# Interface mutations in an antibody Fv against a Lactiplantibacillus cupin

A loop glutamate, flanked by small and polar residues, marks the binding site on the target, a cupin type-2 domain-containing protein from Lactiplantibacillus. The binder is an antibody Fv with a heavy chain (HC) and a light chain (LC). All structures and outcomes here are computed from models of the interface, not measured.

Target sequence: MAVTKIDLKTTMNYQEHAITSKSFARKLGIELPFAMYAMAAGESISAEQSTLTRLFEVVDGTLTVRLATETDQEVHAGEMLVVPAHTVHTLVAEQPCQFIQLETK

Starting Fv: VH: QVQLVQSGAEVKKPGSSVKVSCKASGYTSNIYKISWVRQAPGQGLEYLGIIDAVLGTANYNEKFKGRVTITADKSTSTAYMELSSLRSEDTAVYYCARDPFSPSPGGKYAPVWGQGTMVTVSS VL: DVVMTQSPLSLPVTLGQPASISCRSSQSLYLSKGYNLLYWFQQRPGQSPRRLIYEGSNRDSGVPDRFSGSGSGTDFTLKISRVEAEDVGVYYCMQGLQEPRTFGQGTKLEIK

Computed backbone of the complex, before any changes:
């Protein structure tokens, strides 16, 4: 696989009333999930959990992460949230946001 | 407005497989998360599993482990559910739904369901 | 698996009267800050399911305000304040806390 640079500022476009996404894992030869998302205001992703650790890095806007046992986390652009395996979480975009989601052991 | 359109009804013999499609239309956005639920005639709802269409990763109800495969093709905005080693008790209507478990902050959108696909397994 | 138990399973109601459906889970569905991962669905005859209530008490857009959800932890209730003819169908509760997601048996609402 070639050395690849991804321009996070220009990779994603928002779409009204939608969640848009790009997966990079297979294209880059990465075995574990690696994707970028753009969520329009008012979009959400249901309560979920993974058998792996999830990393959320916010590129634009603010991602709200609702947690089962802790205060909701507001993750601002330039911040990252680490969600351990088996931790129930819900993703909410009260305002538009873009973020990277990675999974690792 | 998003719609989910499923493939047509199927009649299958025991021991065979069926693959049901679920195509999103109306938005230009991807299919993000698609759940599959079935309903035997006169019976309640039963969850089969869910796929994250972005990552291609699925979680299955362990009751069906080894028999159900859920996949997605993001380029065609289509999710698929394949059930193998069919038995008569697999006779049911199979539904797909776009993230039926999401909150609706600001009340923007209710979850979208497909019209259902009848699968009949008979000898 | 989390077992979801509905009562009653059959609910004949006079038009214009209230209806109440109970749902009990074998495990608490309560998350911190008051979130309960409990959902109510309506299935009209011959139709796909439709979500009415998410997270215990939040009504989806377009759901009439005569529908309300309440309860917390293991005990939940769906109420219809004044039943209308269009409310005929089967109502399901579902838990979203654990895989596999599981539904109650369903409550068939009929007009007598």
């Amino acid at each position: 696989m070639a050395v690849t640079k991804i321009d996070l500022k220009t990779t994603m476009n928002y779409q009204e009333h939608a969640i848009t996404s790009k997966s990079f894992a297979r294209k880059l030869g990465i075995e574990l999930p690696f994707a970028m998302y753009a969520m329009a205001a008012g979009e959400s992703i249901s309560a979920e959990q993974s058998t792996l650790t999830r990393l959320f890095e916010v590129v634009d806007g603010t991602l709200t992460v609702r947690l089962a046992t802790e205060t909701d986390q507001e993750v601002h652009a330039g911040e990252m949230l680490v969600v351990p395996a088996h931790t129930v979480h819900t993703l909410v975009a009260e305002q538009p946001c873009q973020f990277i989601q990675l999974e690792t052991k | 407005q998003v719609q989910l359109v499923q493939s047509g009804a199927e009649v299958k013999k025991p021991g065979s497989s069926v693959k049901v499609s679920c195509k999103a239309s109306g938005y230009t956005s991807n299919i993000y998360k698609i759940s599959w639920v079935r309903q035997a005639p006169g019976q309640g709802l039963e969850y089969l599993g869910i796929i994250d269409a972005v990552l291609g990763t699925a979680n299955y109800n362990e009751k069906f482990k080894g028999r159900v495969t859920i996949t997605a093709d993001k380029s065609t905005s289509t999710a698929y559910m394949e059930l193998s080693s069919l038995r008569s008790e697999d006779t049911a209507v199979y539904y797909c739904a776009r993230d039926p478990f999401s909150p609706s902050p600001g009340g923007k959108y209710a979850p979208v369901w497909g019209q259902g696909t009848m699968v009949t397994v008979s000898s | 698996d989390v077992v979801m138990t509905q009562s009653p399973l059959s609910l004949p109601v006079t038009l214009g009267q209230p209806a109440s459906i109970s749902c009990r889970s074998s495990q608490s569905l309560y998350l911190s800050k008051g979130y309960n991962l409990l959902y109510w669905f309506q299935q009209r005859p011959g139709q796909s399911p439709r979500r009415l209530i998410y997270e215990g008490s939040n009504r989806d857009s377009g759901v009439p305000d005569r529908f309300s959800g309440s309860g917390s932890g293991t005990d939940f209730t769906l109420k219809i304040s004044r039943v209308e003819a269009e409310d005929v169908g089967v109502y399901y509760c579902m838990q979203g806390l654990q895989e596999p997601r599981t539904f109650g048996q369903g409550t068939k609402l009929e007009i007598k």

Numbering is sequential along each chain. Binder residues carry HC or LC, and residues without a prefix belong to the target. Each variant is compared with the template, the best design up to that point.

At the start, the glutamate, E48, forms a salt bridge with HC K33, and R66 forms one with LC E55. CDR-H2 rests against S21, P33 and Y37, CDR-H3 lies along G42, S44 and S46, and CDR-L1 covers the stretch from R66 to D72.

## 1. HC K33H and LC E55Y

With HC K33H and LC E55Y in place, predicted binding is far weaker than for the starting Fv, which remains the template. The original CDR-H1 and CDR-L2 residues pair with E48 and R66, and both replacements are largely neutral. Lost charge pairing is a plausible cause, but the variant cannot be placed reliably on the target, so its contacts are unknown.

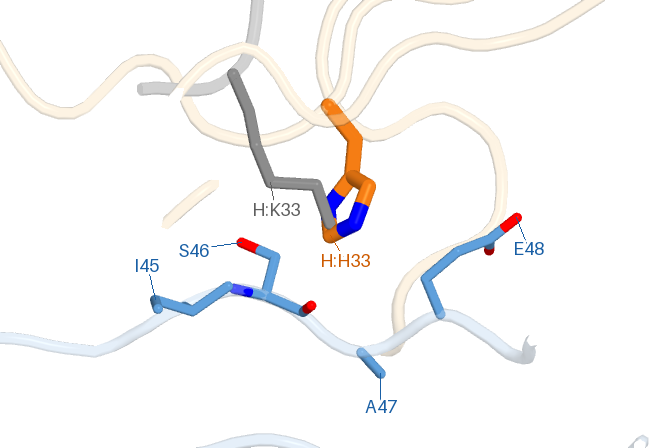
HC K33H beside I45, S46, A47 and E48, with the old side chain gray, the new one orange and target residues blue. The close-ups each come from a single predicted structure, whose polar contacts are dashed; only those that persist from model to model count as bonds in the text.

## 2. HC I31N/K33R and LC L31F

Modelled affinity after HC I31N/K33R and LC L31F stands above that of the template. In CDR-H1, HC I31 has no stable partner, whereas HC N31 hydrogen-bonds to S21 and the I19 backbone. HC R33 keeps the E48 salt bridge and also reaches the S46 backbone. In CDR-L1, LC L31 rests on A68 alone, while the broader LC F31 also covers R66, L67, V88 and H89. Any of these gains could contribute, and all three mutations are carried forward.

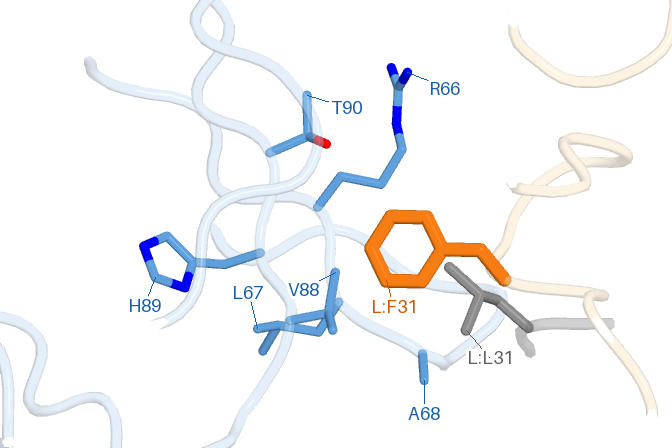
LC L31F with R66, L67, A68, V88 and H89.

## 3. HC S104G and LC Y35I

The computed affinity of the variant with HC S104G and LC Y35I comes out far ahead of the template's. In CDR-H3, HC 104 merely trades a faint contact with E43 for one with S44. In CDR-L1, LC Y35 leans on R66, which LC I35 only grazes. Elsewhere, LC K33 gains a hydrogen bond to the E70 backbone and HC K108 loses one to the H17 backbone. These contacts do not explain so large a gain, although less crowding near R66 may help. Both mutations enter the template.

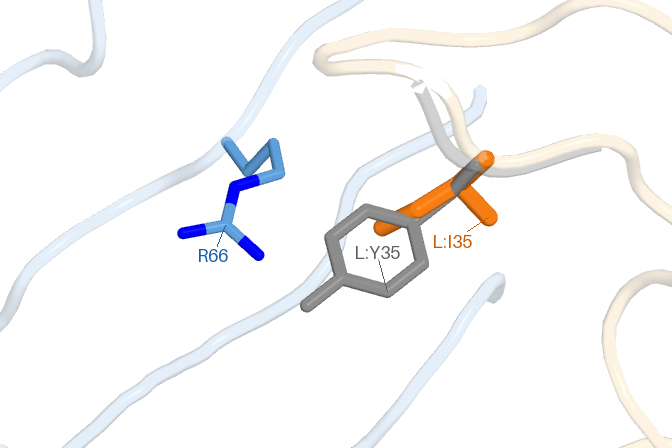
LC Y35I beside R66.

## 4. HC S29L and LC I35W

Bearing HC S29L and LC I35W, the Fv is predicted to bind much less strongly, and the template stays. HC L29 gives up the serine's slight contact with I19. LC W35 presses against R66, while hydrogen bonds from LC S32 to L67, LC K33 to E70 and LC L97 to Q49 disappear. The bulky indole may gain its own contact by displacing its neighbours.

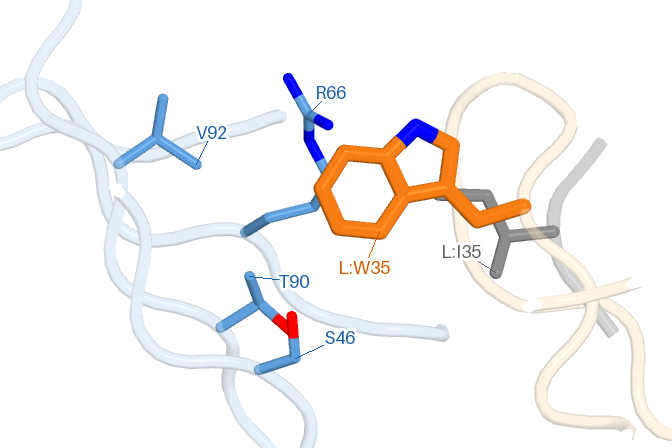
LC I35W with S46, R66, T90 and V92.

## 5. HC V54H and LC Y30N/F31M

Versus the template, the variant with HC V54H and LC Y30N/F31M is expected to be a much weaker binder. In CDR-H2, HC H54 hydrogen-bonds to S21 and the S23 backbone but lacks the valine's contact with Y37. LC N30, shorter than tyrosine, loses the hydrogen bond to E70, and LC M31 misses V88, which the phenyl ring reaches. LC S32 also exchanges its bond to L67 for one to D72. A looser CDR-L1 may outweigh the new polar contacts, and nothing is retained.

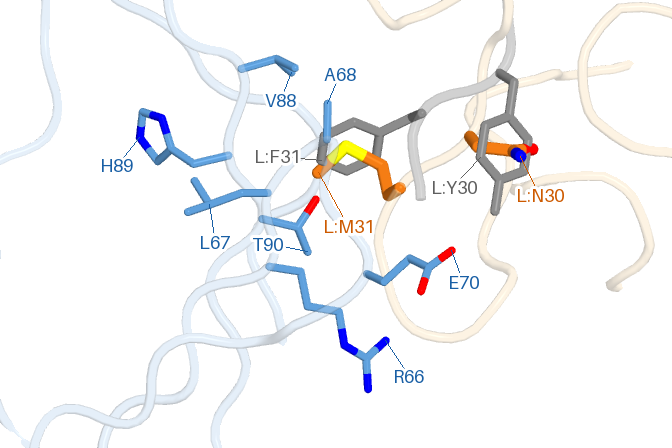
LC Y30N/F31M with R66, L67, A68, E70, V88 and H89.

## 6. HC P103R and LC S32F/Y39V

For the variant with HC P103R and LC S32F/Y39V, the computed strength of binding shrinks sharply. HC P103 skims S44 and S46, whereas HC R103 brings a positive charge close to R66. LC F32 spreads over R66 and E70 to D72, but has no hydroxyl to replace the serine's bonds to the L67 and T69 backbone. LC V39 loses a marginal contact with A47. Repulsion and lost hydrogen bonds probably both matter, and the template is unchanged.

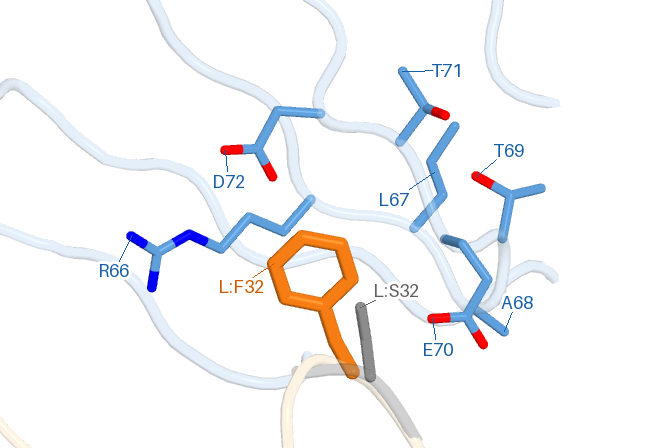
LC S32F along the target segment from R66 to D72.

## 7. HC S29Q/R33H/P103T

With HC S29Q/R33H/P103T in place, predicted binding is about the same as for the template, which is kept. HC Q29, like the serine, only brushes the I19 region. HC H33 replaces the E48 salt bridge with a hydrogen bond and lets go of S46, while HC T103 gains a bond to S46 that proline cannot make. These changes may offset each other. Histidine at HC 33 is thus tolerated in this setting, so it need not be the cause of the loss in variant 1.

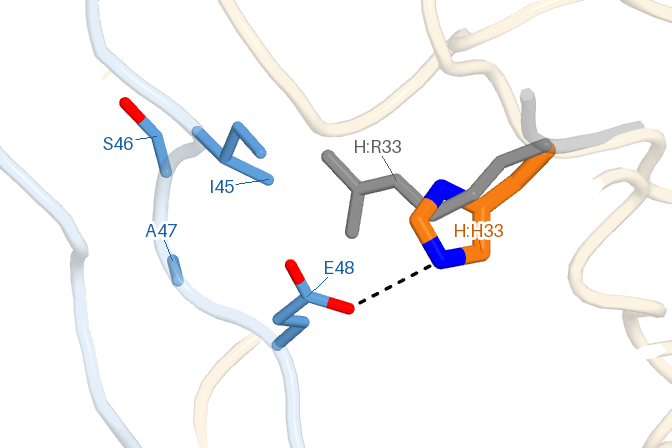
HC R33H with I45, S46, A47 and E48.

## 8. HC P105S and LC Y30V/L97F

Modelled affinity after HC P105S and LC Y30V/L97F stands far below that of the template. HC S105 adds a hydrogen bond to E43 where the proline has no lasting contact. However, LC V30 loses the tyrosine's hold on E70, and in CDR-L3, LC F97 meets A68 instead of bonding through its backbone to Q49. Bonds from HC R33 to S46 and HC V54 to S23 also go. The losses appear to outweigh the gains, and the variant is dropped.

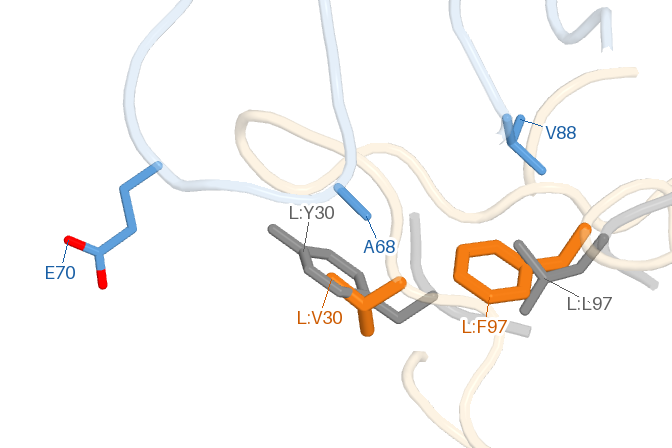
LC Y30V/L97F with A68, E70 and V88.

## 9. HC N59H and LC E99S

Set against the template, the predicted affinity of the variant with HC N59H and LC E99S comes out behind. HC H59 settles against S50 and T51, where the asparagine only skirts Q49 and T51. LC E99 lies against Q49, but the shorter serine hardly reaches it, and the LC L97 backbone bond to Q49 breaks. Weaker CDR-L3 contact with this glutamine may explain the decline. Neither mutation is kept.

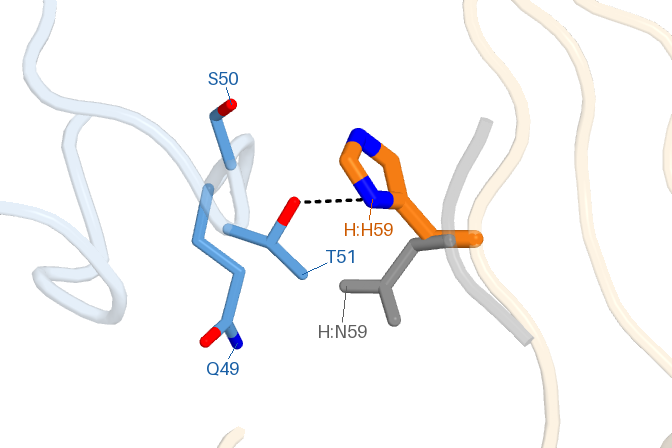
HC N59H with Q49, S50 and T51.

## 10. HC R33K/L55F and LC L37A

Bearing HC R33K/L55F and LC L37A, the Fv binds far less strongly in the model. HC K33 preserves the E48 salt bridge but not the arginine's bond to S46. HC L55 fits against P33, F34, Q101 and E103, of which the more rigid phenylalanine retains only Q101. LC A37 no longer reaches A47, and CDR-L1 loses hydrogen bonds to L67 and E70. Fit seems to suffer on both chains, and the template stands.

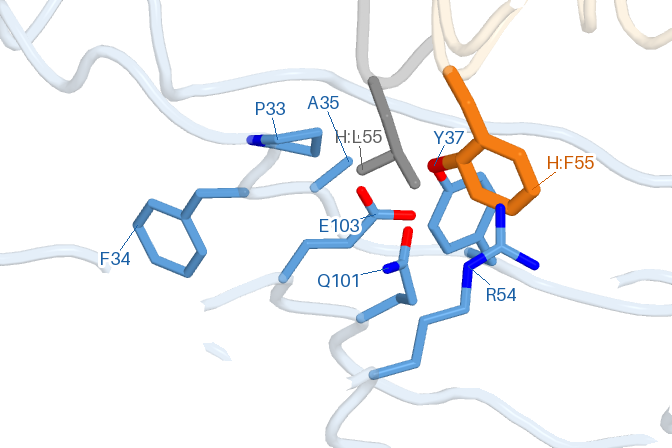
HC L55F with P33, F34, Y37, Q101 and E103.

## 11. HC Y27F/D52F/P100G

Versus the template, the HC Y27F/D52F/P100G variant is predicted to be the stronger binder. HC 27 has no stable target contact in either form. In CDR-H2, HC D52 pairs with R54 but sits close to the like-charged E48. HC F52 gives up that salt bridge and lies against E48, plausibly relieving repulsion. In CDR-H3, flexible HC G100 makes a backbone-to-backbone hydrogen bond with S46 that the proline lacks. HC R33 loses its own S46 bond and now lies near the positive R54, while HC N31 adds contact with S21 and Y37. The three mutations join the template together, their separate contributions unresolved.

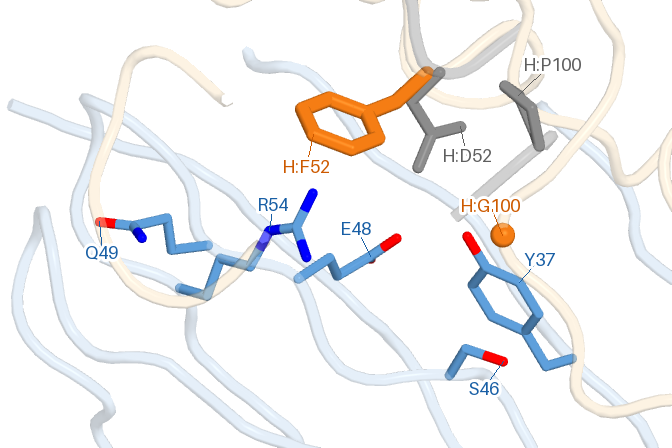
HC D52F/P100G with Y37, S46, E48, Q49 and R54.

## 12. HC R33D/Y109N

For the HC R33D/Y109N variant, the expected strength of binding falls steeply, and the template is retained. HC R33 pairs with E48, and HC Y109 in CDR-H3 hydrogen-bonds to E43 and the I19 backbone. An aspartate would probably repel E48, and an asparagine may be too short to stand in for the tyrosine. Both readings are tentative because no dependable bound arrangement emerges.

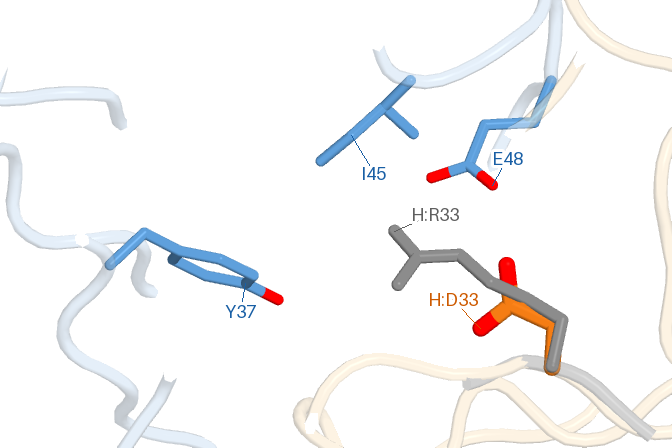
HC R33D near Y37, I45 and E48, with the variant laid onto the template's pose.

## 13. HC L55G and LC Y30F

With HC L55G and LC Y30F in place, computed binding is much weaker than for the template. Glycine strips away the leucine's contacts with Q101 and E103 and scarcely meets P33. LC F30 lacks only the tyrosine hydroxyl yet loses steady contact with E70, suggesting that the hydrogen bond holds the ring in place. The cost cannot be divided between the mutations, and both are discarded.

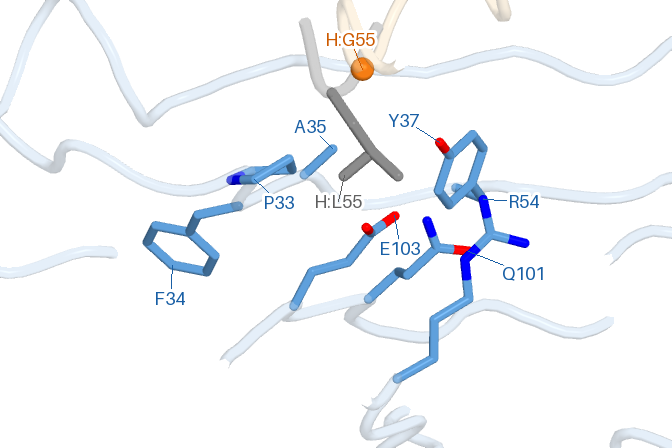
HC L55G with P33, F34, Y37, Q101 and E103.

## 14. HC R33F/Y109E and LC L97Y

Predicted affinity after HC R33F/Y109E and LC L97Y stands far below that of the template, which stays. HC F33 touches E48 but cannot pair with its charge, and HC F52 loses contact with that glutamate. HC E109 forfeits the tyrosine's bonds to I19 and E43. LC Y97 preserves the backbone bond to Q49, so the HC mutations are the likelier cause.

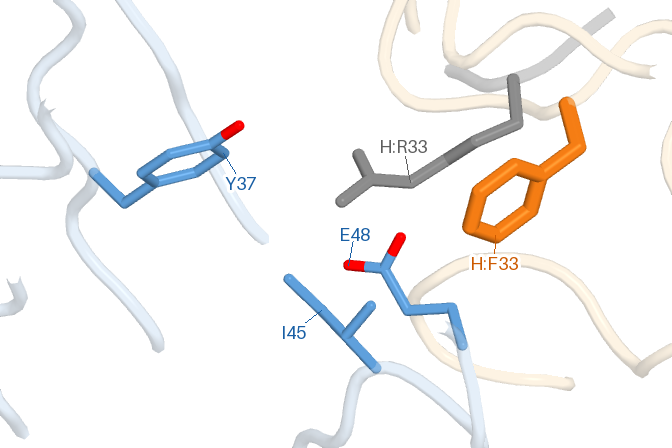
HC R33F with Y37, I45 and E48.

## 15. HC R33V/G100Y/F101N

The modelled affinity of the HC R33V/G100Y/F101N variant comes out far behind the template's. HC V33 reduces the E48 salt bridge to a glancing contact. HC G100 and HC F101 both bond to S46 through their backbones, and the phenyl ring covers I19 and I45, but neither replacement engages the target steadily. Charge pairing, hydrogen bonding and hydrophobic contact are lost together, which likely accounts for the drop. The variant is set aside.

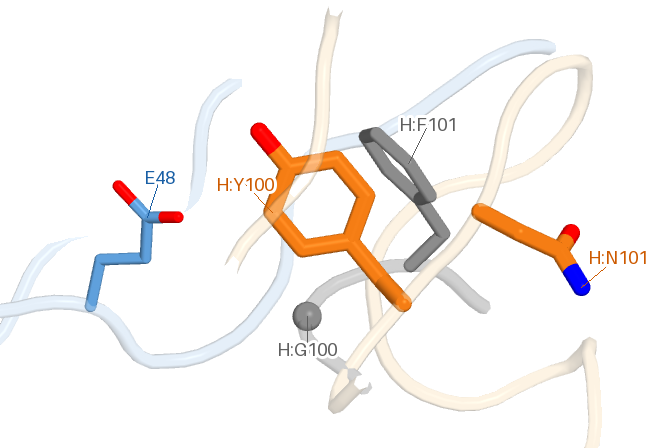
HC G100Y/F101N shown with E48, with the template laid onto the variant's pose.

## 16. LC F31L/I35Y

Bearing LC F31L/I35Y, which restores the starting light chain, the Fv is expected to bind much less strongly. LC L31 still meets R66, L67 and A68 but misses V88. LC Y35 lies against R66 and hydrogen-bonds to it, where the isoleucine hardly touches it. As in variants 3 and 4, the design with an aromatic residue at LC 35 fares worse despite closer contact, although that position never changes alone. The template keeps LC F31 and LC I35.

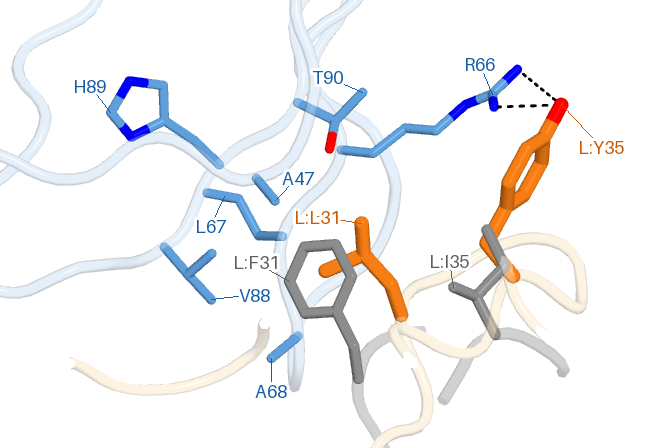
LC F31L/I35Y with A47, R66, L67, A68 and V88.

## 17. HC L55K/S102R/Y109P

Versus the template, the HC L55K/S102R/Y109P variant is predicted to be by far the weaker binder and is not adopted. HC K55 leaves the leucine's contacts with P33 and E103 and pairs with E48, close to the positive R54. HC R102 loses the serine's bonds to S44 and S46 and approaches R66, while HC P109 loses the tyrosine's bonds to I19 and E43. The Fv shifts on the target, and the new salt bridge apparently cannot make up for the disruption.

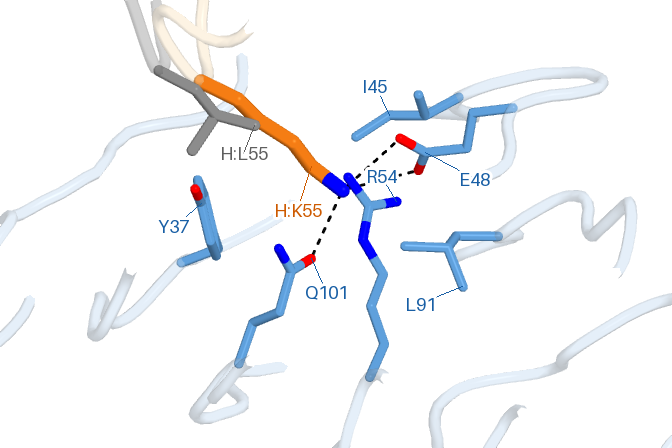
HC L55K with Y37, E48, R54 and Q101, with the template laid onto the variant's pose.

## Final design and target preferences

The best design overall is variant 11, which carries HC Y27F/I31N/K33R/D52F/P100G/S104G and LC L31F/Y35I. Its interface is modelled with confidence, and its predicted binding is far stronger than that of the starting Fv.

Final Fv: VH: QVQLVQSGAEVKKPGSSVKVSCKASGFTSNNYRISWVRQAPGQGLEYLGIIFAVLGTANYNEKFKGRVTITADKSTSTAYMELSSLRSEDTAVYYCARDGFSPGPGGKYAPVWGQGTMVTVSS VL: DVVMTQSPLSLPVTLGQPASISCRSSQSLYFSKGINLLYWFQQRPGQSPRRLIYEGSNRDSGVPDRFSGSGSGTDFTLKISRVEAEDVGVYYCMQGLQEPRTFGQGTKLEIK

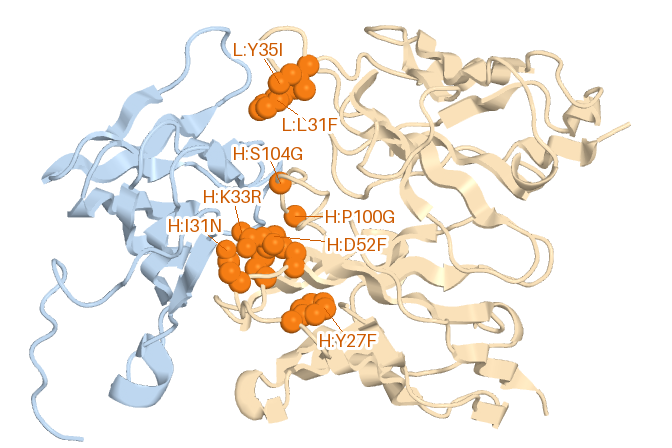
The whole final complex, with the target pale blue, the binder pale orange and side chains that differ from the start as orange spheres.

Because every variant combines mutations, preferences at single positions are inferences. Around E48, the predictions favor arginine at HC 33 and phenylalanine over aspartate at HC 52, with a hydrogen-bonding histidine at HC 33 tolerated in one setting. Along S44 to S46, they favor a CDR-H3 that bonds closely to the target, with glycine at HC 100, phenylalanine at HC 101 and serine at HC 102. Asparagine at HC 31 suits S21 and Y37, leucine at HC 55 fits among P33, Q101 and E103, and tyrosine at HC 109 links I19 and E43.

On the light chain, the predictions favor a tyrosine hydroxyl at LC 30 for E70, a phenyl ring at LC 31 that reaches V88, serine at LC 32 for the L67 and T69 backbone, and CDR-L3 contact with Q49. They disfavor aromatic bulk at LC 35, CDR-H3 arginines near R66, acidic or nonpolar residues at HC 33, and larger side chains that add contact at the expense of neighbouring hydrogen bonds.